Refining a minibinder against a retroviral aspartyl protease

The starting design is a 91-residue minibinder that lays one strand alongside a strand of its target, a retroviral aspartyl protease from Chloroflexota, and rests a helix on the neighboring surface. All structures and outcomes here are computed, not measured: each change is judged by how a structure prediction rates the interface.

Target sequence, possibly one domain of the protein: MGEVVATLGIWAADGSRIENINMRVDTGASFSQLPGKTLRDLGWIPTLPRLRADLVDGTQTTVEVGEVRVRYGEESLTRLFVFGEEDCPKLLGSDTLQGLRLGVDPVNHVLIDIPTHR

Starting design: SRNDEILRRIRAQLPPAAEAMKAAVKAEVGGDEEPQISMTAERDGDLIVIRMRFRWKKVQLNLTLEFLIGFPFQTALGIKLHFIIQYLKKQ

Folding the sequences together gives this model.
């Protein structure tokens, strides 16, 4: 099965513009992820929660997260994003997919709307 | 106190959360080995601090997660899980 890619609009924090970013759909990722520089350049600021990681080789790193407003089609909402390293994969994760009511069509390698039934 | 009750509830949730995280790691990175996860929770003023030791094969991670009391516990733990899975995929 091939990679599923989708374009997600990322609002600037001041609402002045939207940056369309191609992201890899990864249902195994709990949260969406973009390079932290990209998000900070759009005005988003990481806050709490905060994660510190101590690796076995003595290396210490901080994982930053924050709320980011996104758009897909005509839907906009705020989701928690990981502010990743400059070369991190650009991931569209399950929290964002669920908030946008999107599923993955594994046959056609595209996102599909999950309909609301009555 | 109310904050002491919240901490107690968080501590009670740590064992089943650890089991869920082990299952999620196995599902995403495969393998027959069971990850070893231990967690403790403490309060530092208005912050909840969850310390975790994660061990799987040659990988060891000590993770300290801080979040404001009142922030959803499962969402906060999802940040640890996200880091672990992304870290393991790089190894």
């Amino acid at each position: 099965m091939g990679e599923v890619v989708a374009t997600l609009g990322i609002w600037a924090a001041d609402g002045s513009r939207i940056e369309n970013i191609n992201m890899r759909v990864d249902t195994g990722a709990s949260f969406s992820q973009l390079p932290g520089k990209t998000l900070r350049d759009l005005g988003w600021i990481p806050t709490l929660p905060r994660l510190r990681a101590d690796l076995v080789d003595g290396t210490q790193t901080t994982v930053e997260v924050g709320e980011v407003r996104v758009r897909y089609g005509e839907e906009s909402l705020t989701r928690l994003f990981v502010f990743g390293e400059e070369d991190c994969p650009k991931l569209l994760g399950s929290d964002t997919l669920q908030g946008l009511r999107l599923g993955v069509d594994p046959v056609n390698h595209v996102l599909i709307d999950i309909p609301t039934h009555r | 106190s109310r904050n002491d009750e919240i901490l107690r509830r968080i501590r009670a949730q740590l064992p089943p959360a650890a089991e869920a995280m082990k299952a999620a790691v196995k599902a995403e990175v495969g393998g027959d080995e069971e990850p070893q996860i231990s967690m403790t929770a403490e309060r530092d003023g208005d912050l909840i601090v969850i310390r975790m030791r994660f061990r799987w094969k040659k990988v060891q991670l000590n993770l300290t997660l801080e979040f404001l009391i009142g922030f959803p516990f499962q969402t906060a733990l999802g940040i640890k899980l996200h880091f672990i899975i992304q870290y393991l995929k790089k190894q």

On binder strand 3, N62, T64 and E66 form backbone hydrogen bonds with target D54, R52 and R50, and E66 adds a salt bridge to R50. From binder helix 2, I79 and F83 cover a hydrophobic patch around target L51. Binder H82 hydrogen-bonds to target Q33 and the backbone of target F31, while binder K89 pairs with target D26.

1. The first round tries Q60Y+I79L, which the calculation disfavors relative to the start. On strand 3, Y60 makes fuller contact with target V56 than glutamine did. On helix 2, L79 keeps target L51 and V65 and gains V63, but leaves P49 and L80. Isoleucine's branching may fit this patch better, though either replacement could be responsible.

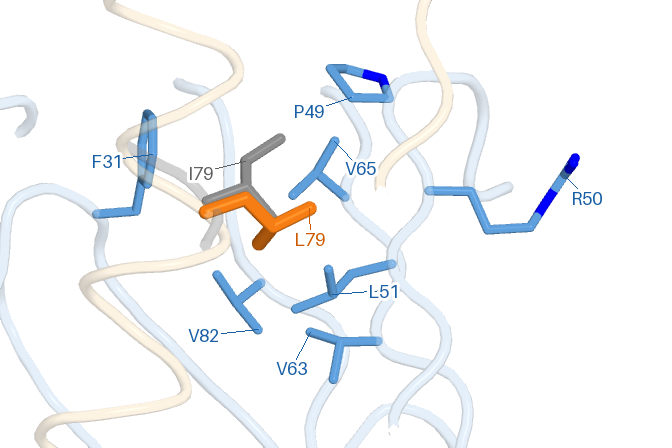
I79L among target P49, L51, V63 and V65, with the old side chain gray, the new one orange and target residues blue. The close-ups each come from a single predicted structure, whose polar contacts are dashed; a bond that most other predictions lack is treated as absent in the text.

2. T75Y+H82Y, both on helix 2, is also disfavored. Where threonine met only target F31, Y75 also reaches target L80 and hydrogen-bonds to target D95. Y82 keeps the bond to target Q33 but loses the one to the F31 backbone, and binder K89 loses its salt bridge. These losses may outweigh the new contacts.

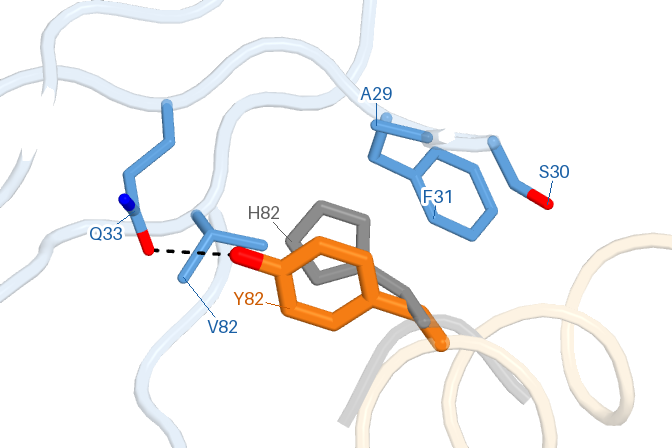
H82Y beside target F31, Q33 and V82.

3. The calculation strongly disfavors L63F+L68I on strand 3. F63 adds target L51 to the existing contact with A53, and I68 touches target L48 just as leucine did. The contacts do not explain the drop, a reminder that touching more of the target need not improve a design.

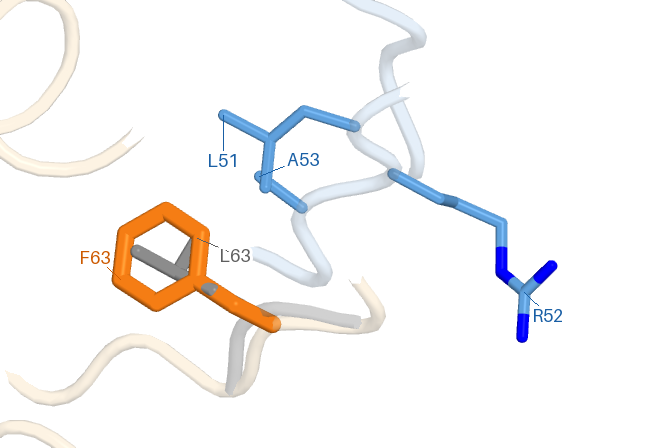
L63F near target L51, R52 and A53.

4. L68P+T75Y is favored by the calculation and becomes the best design so far. P68 retains the contact with target L48, while Y75 again spreads across target F31 and L80 and bonds to D95. Tyrosine plausibly suits this spot by offering a ring to the hydrophobic residues and a hydroxyl to the carboxylate. Its partner differs from that in round 2, however, so neither replacement earns sole credit.

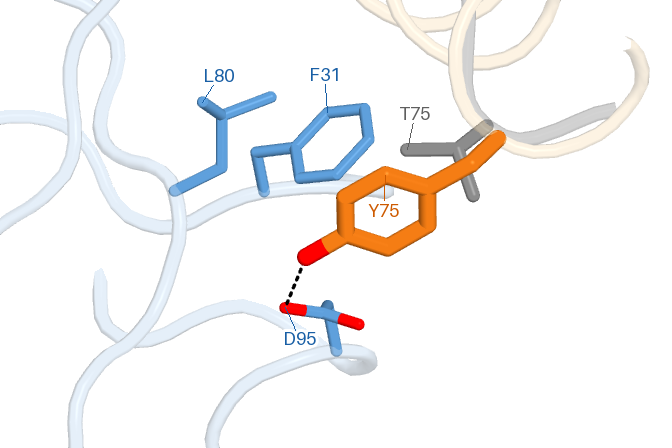
T75Y with target F31, L80 and D95.

5. Against this new baseline, Y75F+F83I is strongly disfavored. Without the hydroxyl, F75 cannot bond to target D95, and it retains only target L80. The smaller I83 still meets target L51 and V63 but no longer spans A53, L55 and T61. Both changes thin the contacts of helix 2, which probably accounts for the result.

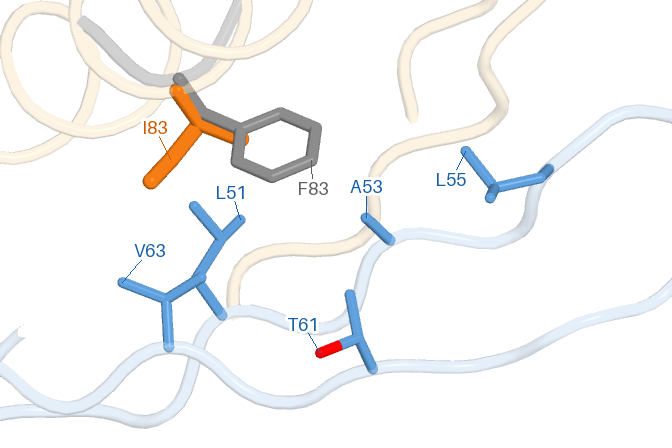
F83I facing target L51, A53, L55, T61 and V63.

6. Next comes T64N+A76Y, which the calculation heavily disfavors. N64 preserves the backbone bond to target R52. On helix 2, alanine grazed target P49, whereas Y76 finds no lasting partner. Asparagine's lower preference for strands or tyrosine's bulk could be the cost, but the contacts leave this open.

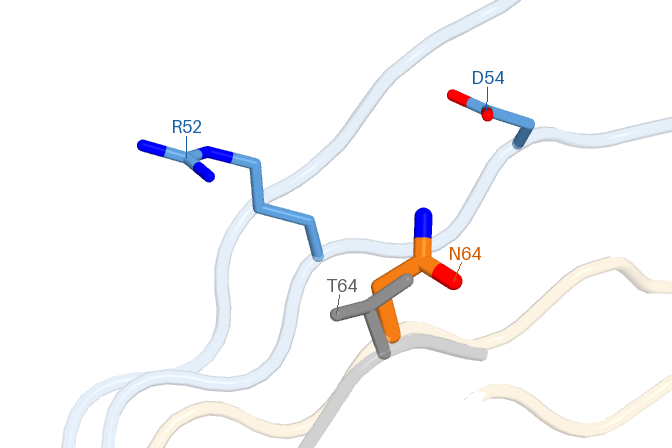
T64N alongside target R52 and D54.

7. K80W+Q86W is disfavored by a wide margin. W80 touches target L51 as lysine did, and W86 gives up glutamine's faint contacts with target D26, A29 and L91. Between them on helix 2, binder H82 loses both its packing and its hydrogen bond with target F31. The large rings may disturb how the helix sits.

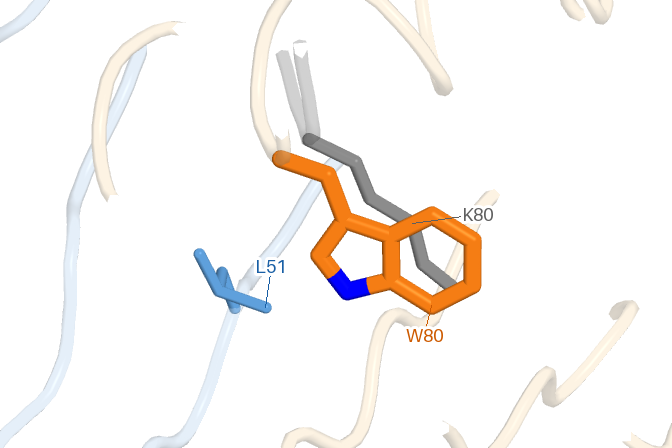
K80W next to target L51.

8. The round testing L63V+G78A ends strongly disfavored. Beforehand, binder L63 rests on target A53, and G78 in helix 2 lies just within reach of target S30 and F31. The variant cannot be placed reliably, so a shortened reach at 63 and crowding at 78 remain guesses.

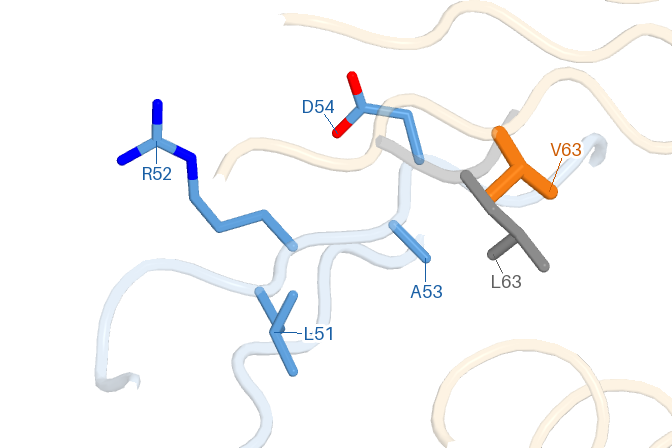
L63V by target L51, R52, A53 and D54.

9. The calculation sharply disfavors F67I+H82N. On strand 3, I67 maintains the contact with target P49. N82 bonds to the backbone of target S30 but gives up histidine's contacts with target F31, Q33 and V82, and the salt bridge from binder K89 disappears. A small amide seems a poor substitute for a ring that both packs and hydrogen-bonds.

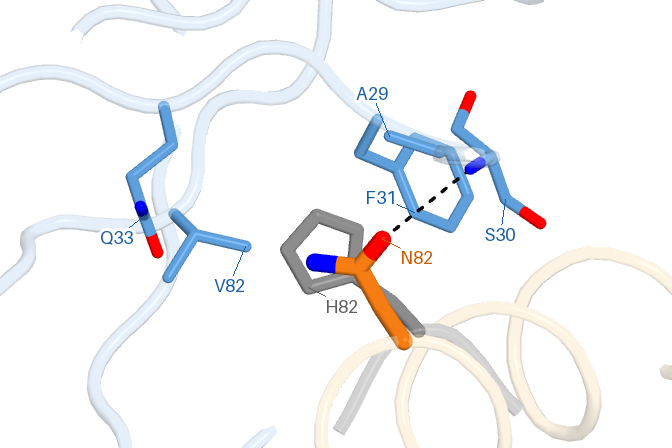
H82N amid target S30, F31, Q33 and V82.

10. F71L+H82I is likewise strongly disfavored. It removes a loop aromatic that lay against target P49, along with the histidine that bonded to target F31 and Q33. No trustworthy arrangement of the complex emerges. Isoleucine's side chain cannot make those bonds, a plausible cause, although the loop change may contribute.

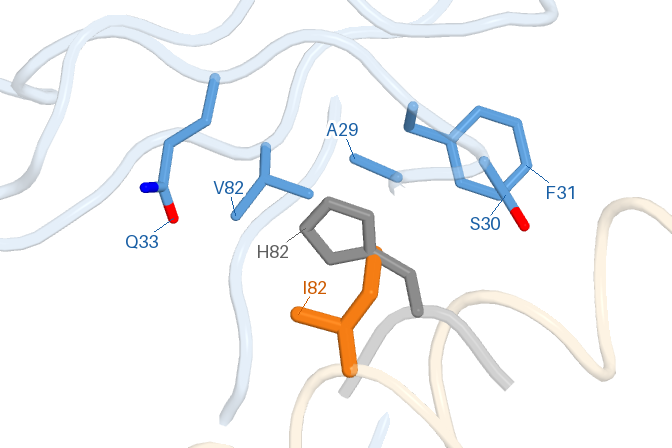
H82I with target F31, Q33 and V82.

11. With R51N+L61Q, the design is again heavily disfavored. Binder R51, on strand 2, sat near the like-charged target R52, and binder L61 lightly brushed target D54 and L55. Removing a repulsion might seem helpful, yet the binder's position becomes uncertain. The old contacts do not explain why.

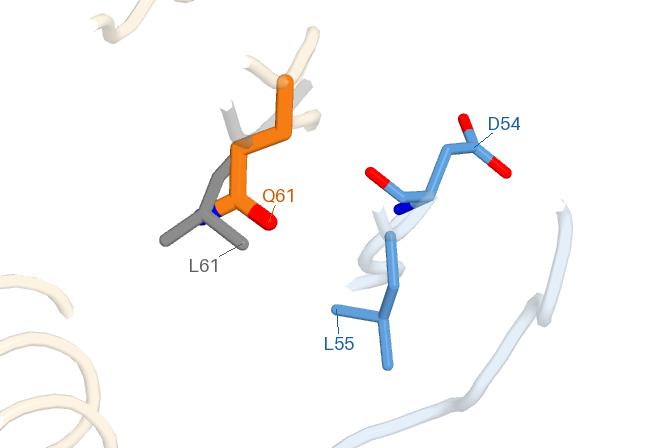
L61Q near target D54 and L55, with the variant overlaid on the earlier design's pose.

12. The calculation favors P16A+K89R, and both replacements are carried forward. Position 16, in helix 1, has no persistent target contact before or after, and R89 keeps the salt bridge to target D26. Alanine may steady the helix, or arginine's broad charged group may engage the carboxylate better, but the contacts cannot distinguish these ideas.

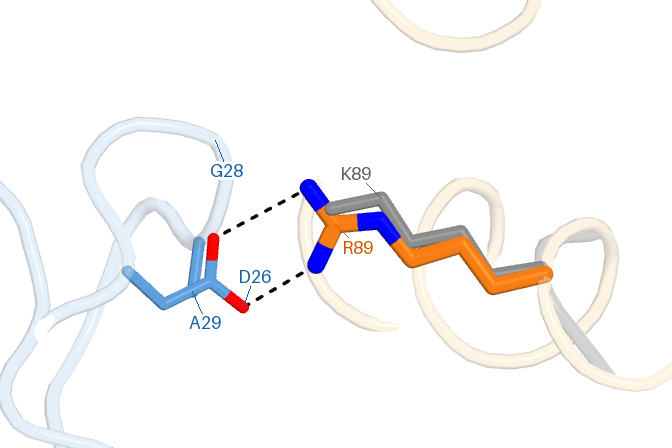
K89R beside target D26, G28 and A29.

13. S38E+Q60E is neither favored nor disfavored, so the best design so far stands. On strand 1, position 38 still makes no regular contact with the target, and E60 leans on target V56 as glutamine now does. The added negative charges appear to be tolerated without finding a partner there.

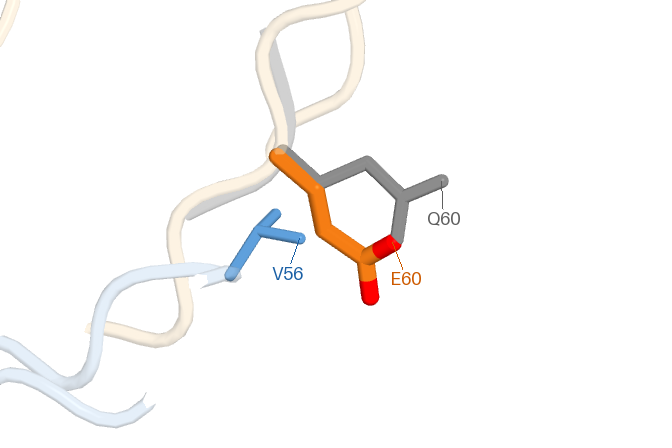
Q60E against target V56.

14. L81P+F83M, within helix 2, is strongly disfavored by the calculation. L81 only skimmed target S30, while F83 covered target L51, A53, T61 and V63. The variant has no dependable placement. Proline lacks the backbone hydrogen that a helix needs and may disrupt this one, and losing the aromatic ring could add to the damage.

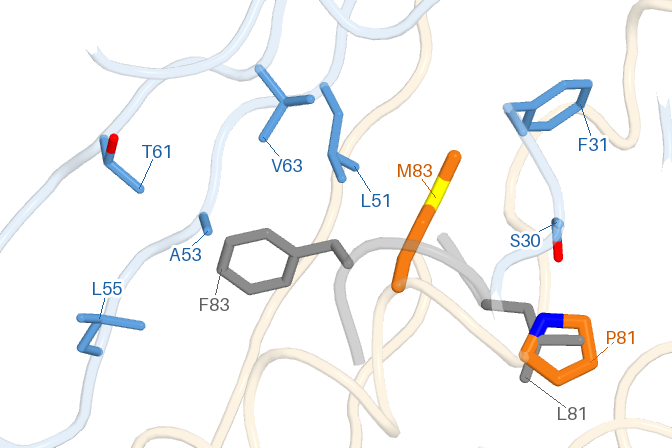
L81P and F83M near target S30, L51, A53 and V63, with the variant overlaid on the earlier design's pose.

15. N62K+Y75W comes out strongly disfavored. K62 holds the backbone bond to target D54. W75 still covers target F31 and L80 but loses D95, and binder H82 no longer packs against target F31. As in round 5, losing the tyrosine's hydrogen bond accompanies a large drop, which suggests that the bond matters.

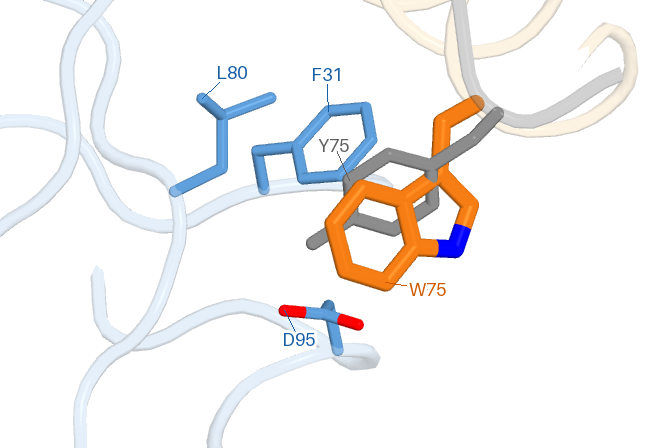
Y75W with target F31, L80 and D95.

16. N62R+K80V is favored by the calculation, and both replacements are kept. R62 preserves the backbone bond to target D54, and V80 takes over lysine's contact with target L51. Elsewhere, binder L63 gains target L51, and binder G78 forms a backbone hydrogen bond to target S30. A compact hydrophobic residue at 80 may let the helix settle better, though the effect of R62 cannot be separated out.

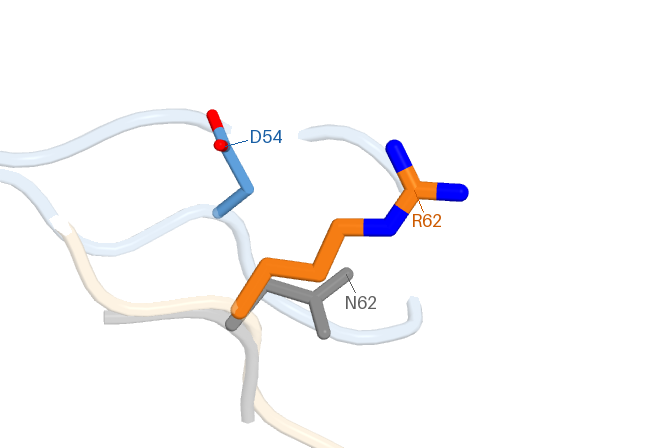
N62R beside target D54.

The best design overall combines P16A+N62R+L68P+T75Y+K80V+K89R. The calculation strongly favors it over the start and predicts its interface with confidence.

Final design: SRNDEILRRIRAQLPAAAEAMKAAVKAEVGGDEEPQISMTAERDGDLIVIRMRFRWKKVQLRLTLEFPIGFPFQYALGIVLHFIIQYLRKQ

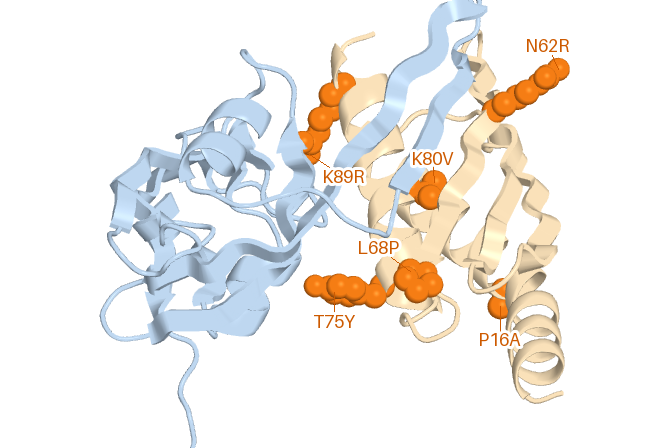
The final complex, with the target pale blue, the binder pale orange and side chains that differ from the start as orange spheres.

Against this target, the predictions favor a paired strand beside a closely fitted helix. Binder positions 62, 64 and 66 bond through their backbones to target D54, R52 and R50, with glutamate at 66 adding a salt bridge. Nonpolar binder residues L63, L65, F67, P68 and F71 cover target L48, P49, L51 and A53.

On the helix, the favored pattern is tyrosine at 75 to reach target D95, glycine at 78 next to target S30, and hydrophobic I79, V80 and F83 around target L51. Histidine at 82 supplies packing and hydrogen bonds near target F31 and Q33, and a positive side chain at 89 meets target D26.

The predictions argue against replacing binder H82 or F83, exchanging Y75 for another aromatic, changing the size of L63, or putting proline within helix 2. Large rings at binder positions 76, 80 and 86 also appear only in disfavored designs. Because every round changes two residues, these preferences are inferences, best supported where different replacements at one position point the same way.